# Single-residue edits to a minibinder against a DUF1801 domain-containing protein

The target is a DUF1801 domain-containing protein from Acidobacteriota, possibly one domain of a longer chain. Its site comprises several strands and neighboring loops, with aromatic, polar and basic side chains.

Target sequence: MKMKKYGSFDEYLADQSPKNRSIIRTLRTFVKRVAPGLRESVKWGNGCWVMGKVPVAYVYSAPKYVQFGFFRGAGLKDPQEILEGTGQYVRHIKVHKASDIDEDAFRALLRQAAR

Starting binder sequence: MKEITEDQLDELQEVLRENYPDNDPAEEVFFEAAAMRALGDHESIRKLLREHFADDSPELVEFIRKLA

Predicted complex (target, then binder):
Amino acid sequence: MKMKKYGSFDEYLADQSPKNRSIIRTLRTFVKRVAPGLRESVKWGNGCWVMGKVPVAYVYSAPKYVQFGFFRGAGLKDPQEILEGTGQYVRHIKVHKASDIDEDAFRALLRQAAR
Amino acid sequence: MKEITEDQLDELQEVLRENYPDNDPAEEVFFEAAAMRALGDHESIRKLLREHFADDSPELVEFIRKLA
Repeated sequence: MKMKKYGSFDEYLADQSPKNRSIIRTLRTFVKRVAPGLRESVKWGNGCWVMGKVPVAYVYSAPKYVQFGFFRGAGLKDPQEILEGTGQYVRHIKVHKASDIDEDAFRALLRQAAR
Repeated sequence: MKEITEDQLDELQEVLRENYPDNDPAEEVFFEAAAMRALGDHESIRKLLREHFADDSPELVEFIRKLA
């Protein structure tokens, strides 16, 4: 079983289900607006955002939702307690539809992750 | 003290997806390993994998052994 390889975020996005593509496109636009210093990348078959060579955030496309994840999520201040995960570093938010994207809460997390 | 390479991380993902297709917990373990590698915390990756998969399929057990 071979991992899918994408040459760009555009290519990754185009290969997602219509529903998840809409969610990921919304997140992509949001990240460009809030954290324009991050670079788009594709790593491990997923859309990612990097600062230099350091991975900052990712999307993972599951059948019924998109994970918007933070590689150093455990260190983020999360007063609204929207982050999920029990690992040492990674936290994520499950996004089932674009309206689940609370831009104020997501912005506070993304700005911390991107610094 | 041996570093885990990007290629080994790619290989890990392929092995996990083969043994746990469409398995969110397995993908979450993978992203944790990726974070650990990005931060230079290679020993934590070995511990993580042993804790989750040490007595798993022969393919996973052997892959984890090769990382030691």

The 68-residue binder meets this site mainly through its first and second helices. All structures and effects on binding described here come from computation rather than experiment. Each round makes one edit to the baseline, the best design so far.

## Round 1: glutamate 18 to lysine

Changing glutamate 18 to lysine leaves the ranking about level. On the binder's first helix, Glu18 only grazes target Met1, and lysine makes no lasting contact. Charge seems to matter little at this edge.

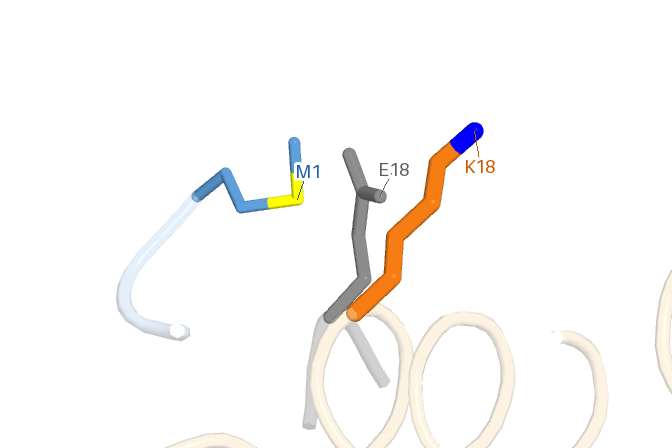
Glutamate 18 to lysine beside target Met1, with the old side chain gray, the new one orange and target residues blue. Here and below, any dashes link polar atoms that lie close in one sampled model; the discussion ignores those that don't recur across predictions.

## Round 2: arginine 17 to asparagine

With arginine 17 changed to asparagine, predicted binding is essentially unchanged. This first-helix arginine brushes target Met3, Trp44 and Asn46, whereas the shorter asparagine settles against Met3. Binder Glu28 loses its hydrogen bond to target Gln67, without an evident net cost. The baseline stays.

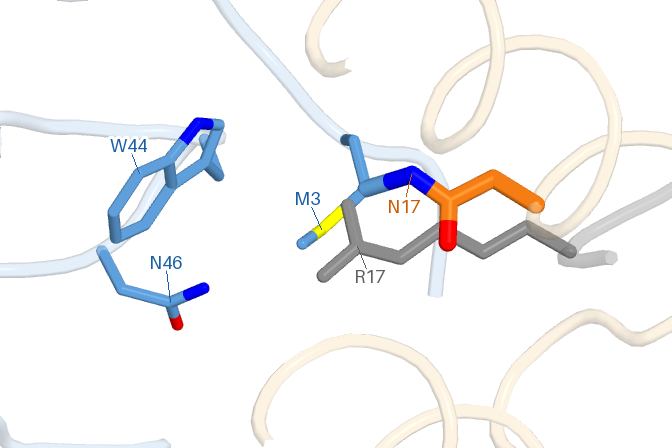
Arginine 17 to asparagine, with target Met3, Trp44 and Asn46.

## Round 3: glutamate 14 to aspartate

The glutamate 14 to aspartate variant ranks alongside the baseline. Glu14, in the first helix, skims target Met3. Aspartate keeps the charge and makes similarly faint contact with Met1, Lys2 and Met3, so length appears unimportant.

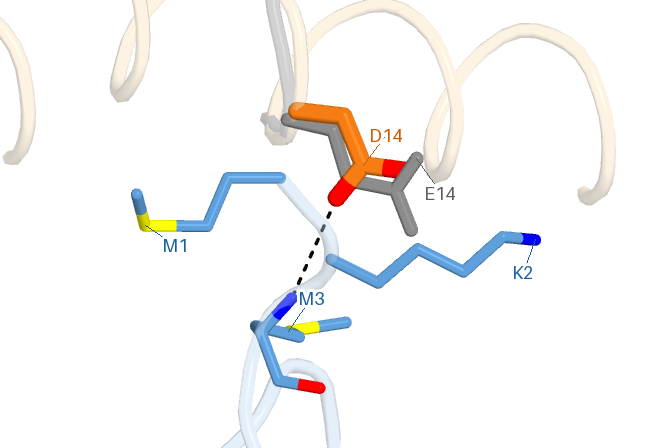
Glutamate 14 to aspartate, with target Met1, Lys2 and Met3.

## Round 4: glutamate 32 to isoleucine

Changing glutamate 32 to isoleucine ranks lower. From the second helix, Glu32 lies against the target loop spanning Gly87 to Val90 and hydrogen-bonds to the backbone of Gln88, Tyr89 and Val90. The variant cannot be placed reliably on the target, probably because isoleucine's side chain cannot accept those bonds.

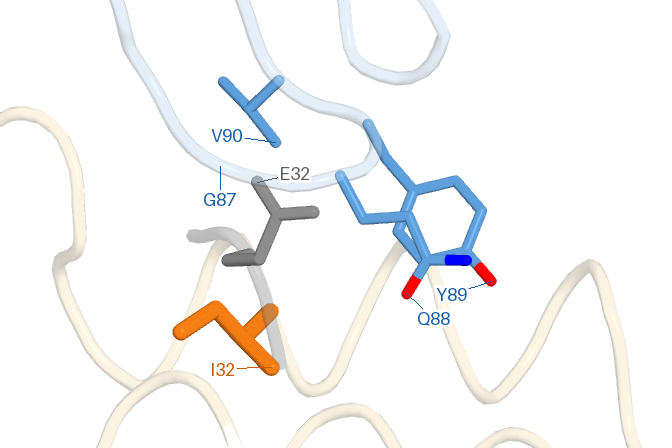
Glutamate 32 to isoleucine, with target Gly87, Gln88, Tyr89 and Val90.

## Round 5: aspartate 24 to methionine

Replacing aspartate 24 with methionine makes little difference to predicted binding. Asp24, early in the second helix, hydrogen-bonds to target Tyr60 and Tyr65. Methionine instead rests against Tyr60 and Gln67, and this packing may offset the lost bonds. Aspartate is kept.

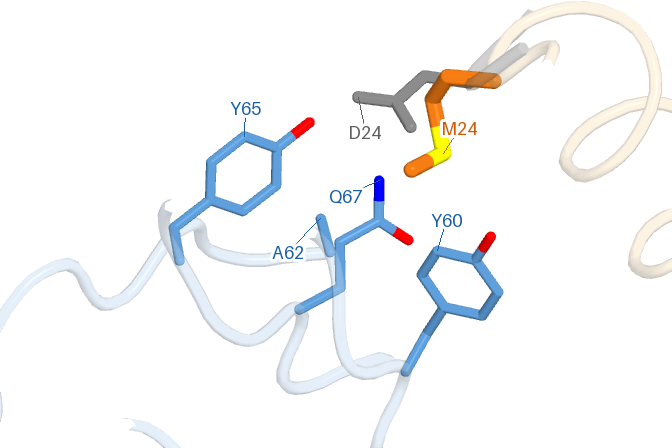
Aspartate 24 to methionine, with target Tyr60, Ala62, Tyr65 and Gln67.

## Round 6: phenylalanine 31 to glutamate

The phenylalanine 31 to glutamate variant is predicted to bind more weakly. The second-helix ring nestles among target Tyr58, Tyr60, Phe71 and Val90, and with glutamate no dependable bound arrangement emerges. This largely aromatic patch presumably offers little compensation for burying a charge.

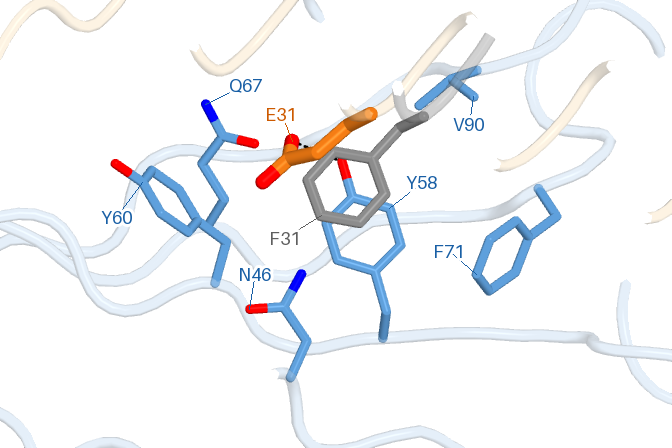
Phenylalanine 31 to glutamate, with target Asn46, Tyr58, Tyr60, Gln67, Phe71 and Val90.

## Round 7: glutamate 18 to aspartate

Shortening glutamate 18 to aspartate has no clear effect on rank. Both acids only graze target Met1, consistent with a peripheral position.

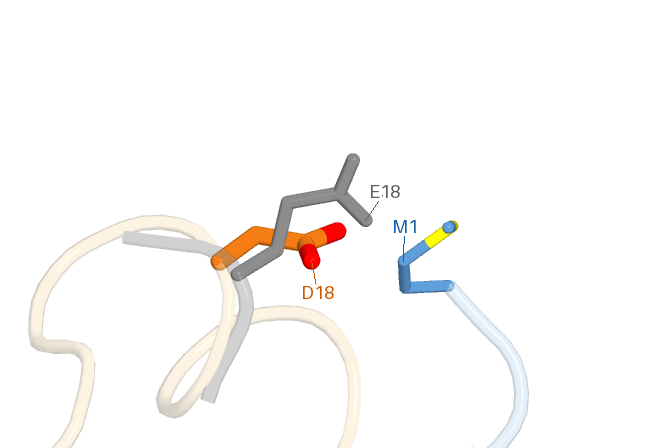
Glutamate 18 to aspartate, with target Met1.

## Round 8: glutamate 6 to aspartate

Predicted binding holds steady when glutamate 6 becomes aspartate. Near the start of the first helix, Glu6 lightly touches target Lys43, while the shorter acid has no persistent partner. Binder loop residue Asp22 gains contact with target Pro63, but the baseline stands.

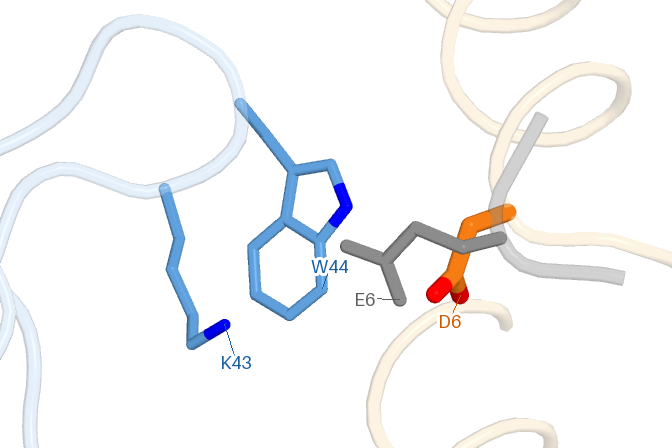
Glutamate 6 to aspartate, with target Lys43 and Trp44.

## Round 9: glutamate 18 to asparagine

Changing glutamate 18 to asparagine ranks about the same. The neutral amide retains the marginal contact with target Met1. Elsewhere, binder Asp24 loses its hydrogen bond to target Tyr60 and binder Leu39 leaves target Arg72, with no apparent penalty.

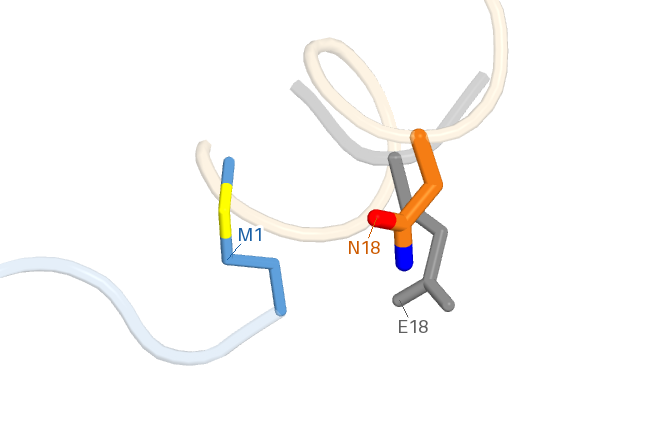
Glutamate 18 to asparagine, with target Met1.

## Round 10: methionine 36 to leucine

The methionine 36 to leucine variant is predicted to bind much more tightly and becomes the baseline. On the second helix, Met36 contacts target Gln88 and Tyr89, while leucine contacts only Tyr89. A less flexible hydrophobic side chain may sit better against that ring.

Farther away, binder Glu6 gains a salt bridge to target Lys43 and both hydrogen-bonds to and leans on Trp44. Binder Gln13 loses its bond to the Trp44 backbone, and packing between binder Glu32 and target Val90, and between binder Leu39 and target Arg72, disappears. The local contacts alone do not explain so large a gain.

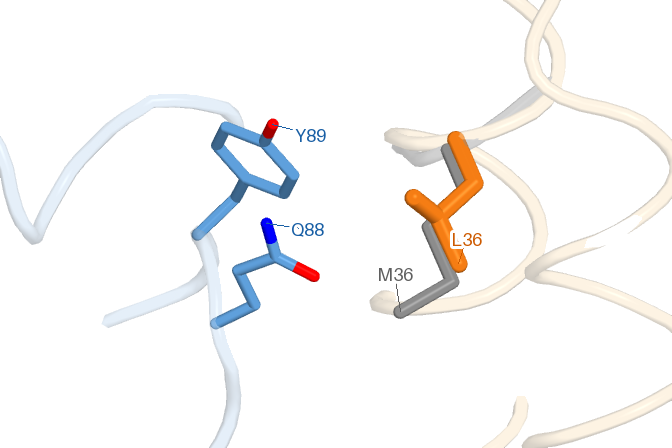
Methionine 36 to leucine, with target Gln88 and Tyr89.

## Round 11: glutamate 27 to phenylalanine

Substituting glutamate 27 with phenylalanine ranks lower than the Leu36 baseline. Both side chains lie against target Tyr60 from the second helix, but binder Asp24 loses its hydrogen bond to that tyrosine. The ring may crowd this corner, although the same bond is lost harmlessly in round 9, so the cause is uncertain.

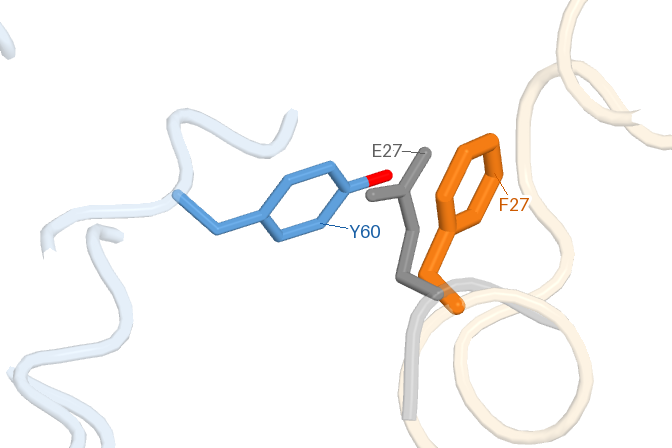
Glutamate 27 to phenylalanine, with target Tyr60.

## Round 12: aspartate 24 to threonine

Changing aspartate 24 to threonine leaves predicted binding much as it is. Aspartate hydrogen-bonds to target Tyr60 and Tyr65 and rests on Tyr65, whereas threonine bonds to and rests on Tyr60 alone. Other contacts shift in both directions: binder Gln13 regains its bond to the target Trp44 backbone, for example, while binder Glu6 stops leaning on that residue. Position 24 appears tolerant, and aspartate stays.

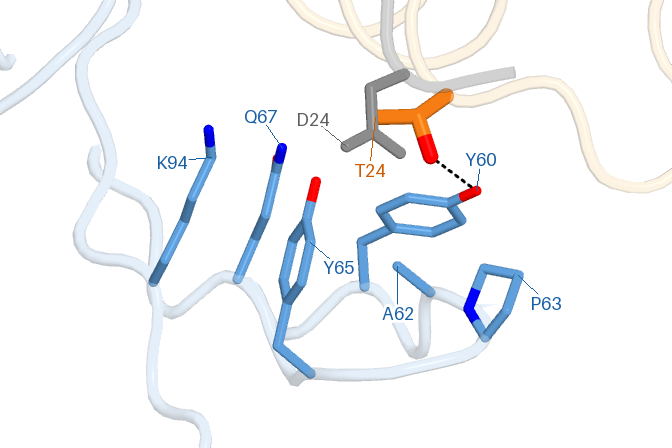
Aspartate 24 to threonine, with target Tyr60, Ala62, Pro63, Tyr65, Gln67 and Lys94.

## Round 13: aspartate 10 to lysine

The aspartate 10 to lysine variant ranks far lower. Asp10, in the first helix, only brushes target Met3 and Trp44, yet lysine leaves the complex without a trustworthy model. A long, positive side chain may be repelled by nearby target Lys5, though the original contacts give little warning.

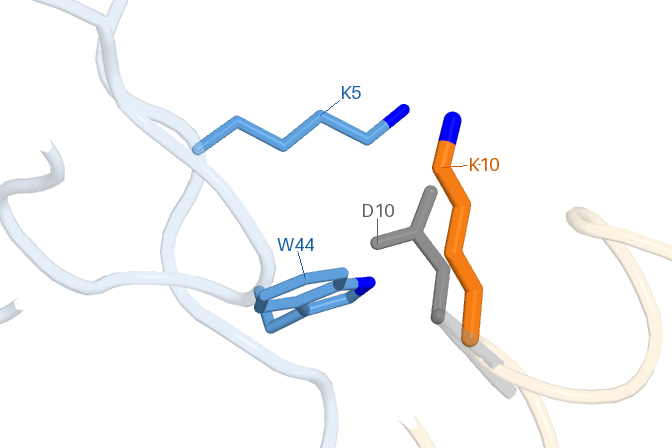
Aspartate 10 to lysine, with target Lys5 and Trp44.

## Round 14: phenylalanine 30 to tyrosine

Predicted binding is much weaker when phenylalanine 30 becomes tyrosine. Phe30, on the second helix, presses against target Trp44, and the variant has no well-defined placement. The added hydroxyl may lack room or a polar partner where the binder's helices meet the tryptophan.

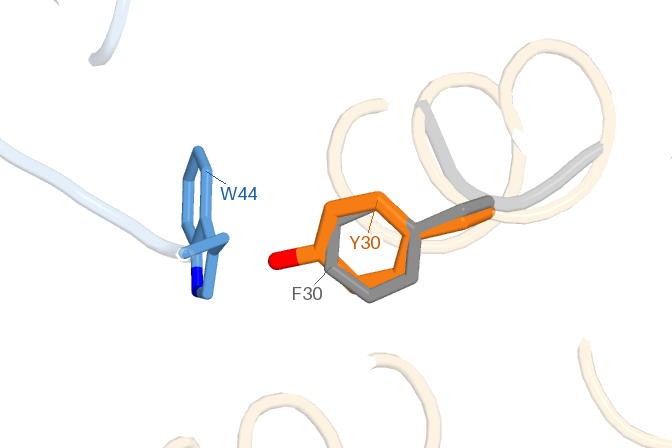
Phenylalanine 30 to tyrosine, with target Trp44.

## Round 15: leucine 36 to asparagine

Changing leucine 36 to asparagine ranks much lower. Asparagine still meets target Tyr89, but a polar amide probably covers the ring less favorably. Binder Glu6 loses its hydrogen bond and packing with target Trp44, and binder Arg17 its bond to target Asn46. New contacts from binder Gln13 to the Trp44 backbone and binder Ala35 to Tyr89 do not compensate, and leucine remains.

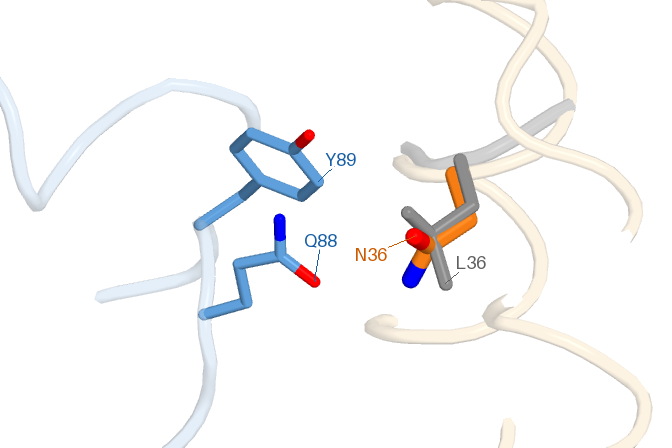
Leucine 36 to asparagine, with target Gln88 and Tyr89.

## Round 16: aspartate 10 to threonine

The aspartate 10 to threonine variant is predicted to bind more tightly and becomes the baseline, retaining Leu36. Threonine keeps the faint contacts with target Met3 and Trp44 and also grazes Lys5, while binder Arg17 gains a hydrogen bond to the target Gly45 backbone. Considering the lysine result too, a small neutral residue seems to suit this spot, though such light contacts leave the reason open.

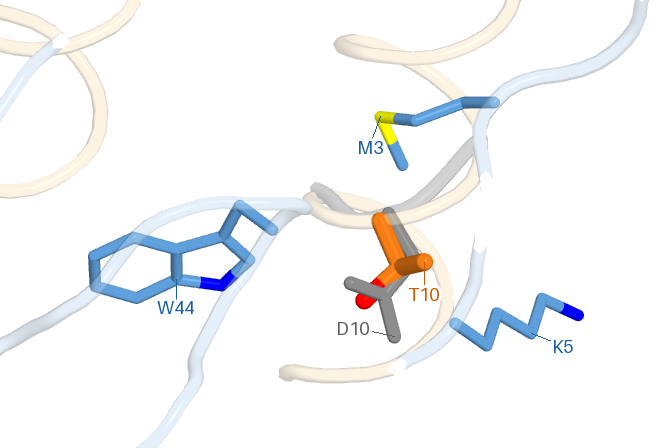
Aspartate 10 to threonine, with target Met3, Lys5 and Trp44.

## Round 17: alanine 38 to methionine

Enlarging alanine 38 to methionine ranks far lower. Late in the second helix, Ala38 sits against target Pro55, and methionine additionally reaches Phe71. Binder Asp24 gains a salt bridge to target Lys94, but binder Glu6, Arg17 and Phe31 lose, respectively, their Trp44 packing, Gly45 bond and Asn46 contact. The extra bulk may push the binder out of its close fit.

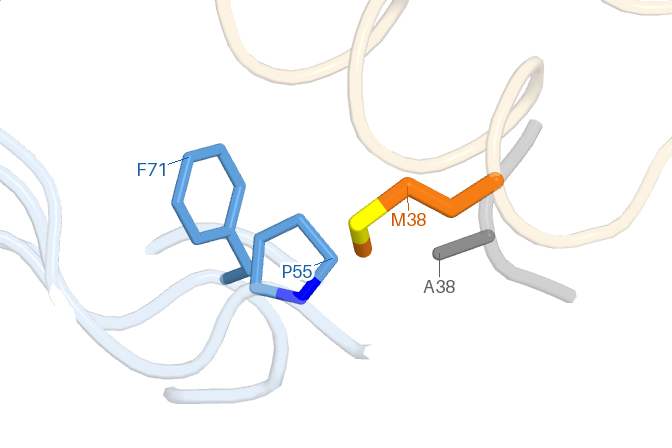
Alanine 38 to methionine, with target Pro55 and Phe71.

## The final design

The best design combines methionine 36 to leucine with aspartate 10 to threonine. It ranks far higher than the start, and its interface is predicted with confidence.

Final binder sequence: MKEITEDQLTELQEVLRENYPDNDPAEEVFFEAAALRALGDHESIRKLLREHFADDSPELVEFIRKLA

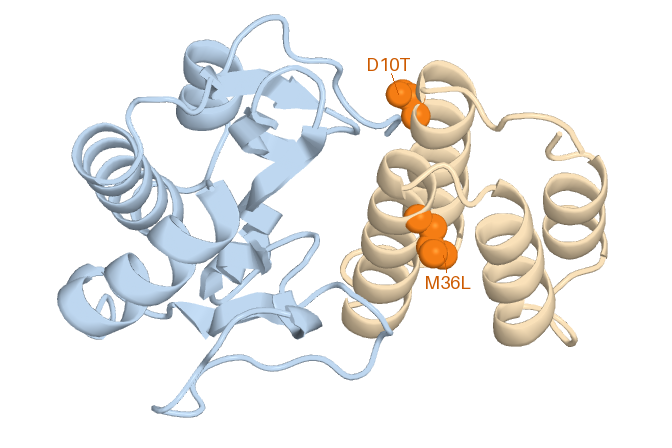
The whole final complex, with the target pale blue, the binder pale orange and side chains that differ from the start as orange spheres.

## What this target wants from a binder

The predictions favor an interface built on the second helix: phenylalanine at binder position 30 against target Trp44, phenylalanine at 31 in the patch formed by Tyr58, Tyr60, Phe71 and Val90, and glutamate at 32 bonding to the Gln88 to Val90 backbone. They also favor leucine at 36 against Tyr89, a small residue at 38 facing Pro55, and a small neutral one such as threonine at 10.

Binder positions 6, 14, 17, 18 and 24 tolerate the replacements tried, although Glu6, Glu14 and Arg17 form firmer contacts in the final model and are not retested there. The predictions argue against lysine at 10, an aromatic ring at 27, an added hydroxyl at 30, an acid at 31, loss of hydrogen bonding at 32, a polar amide at 36 and extra bulk at 38.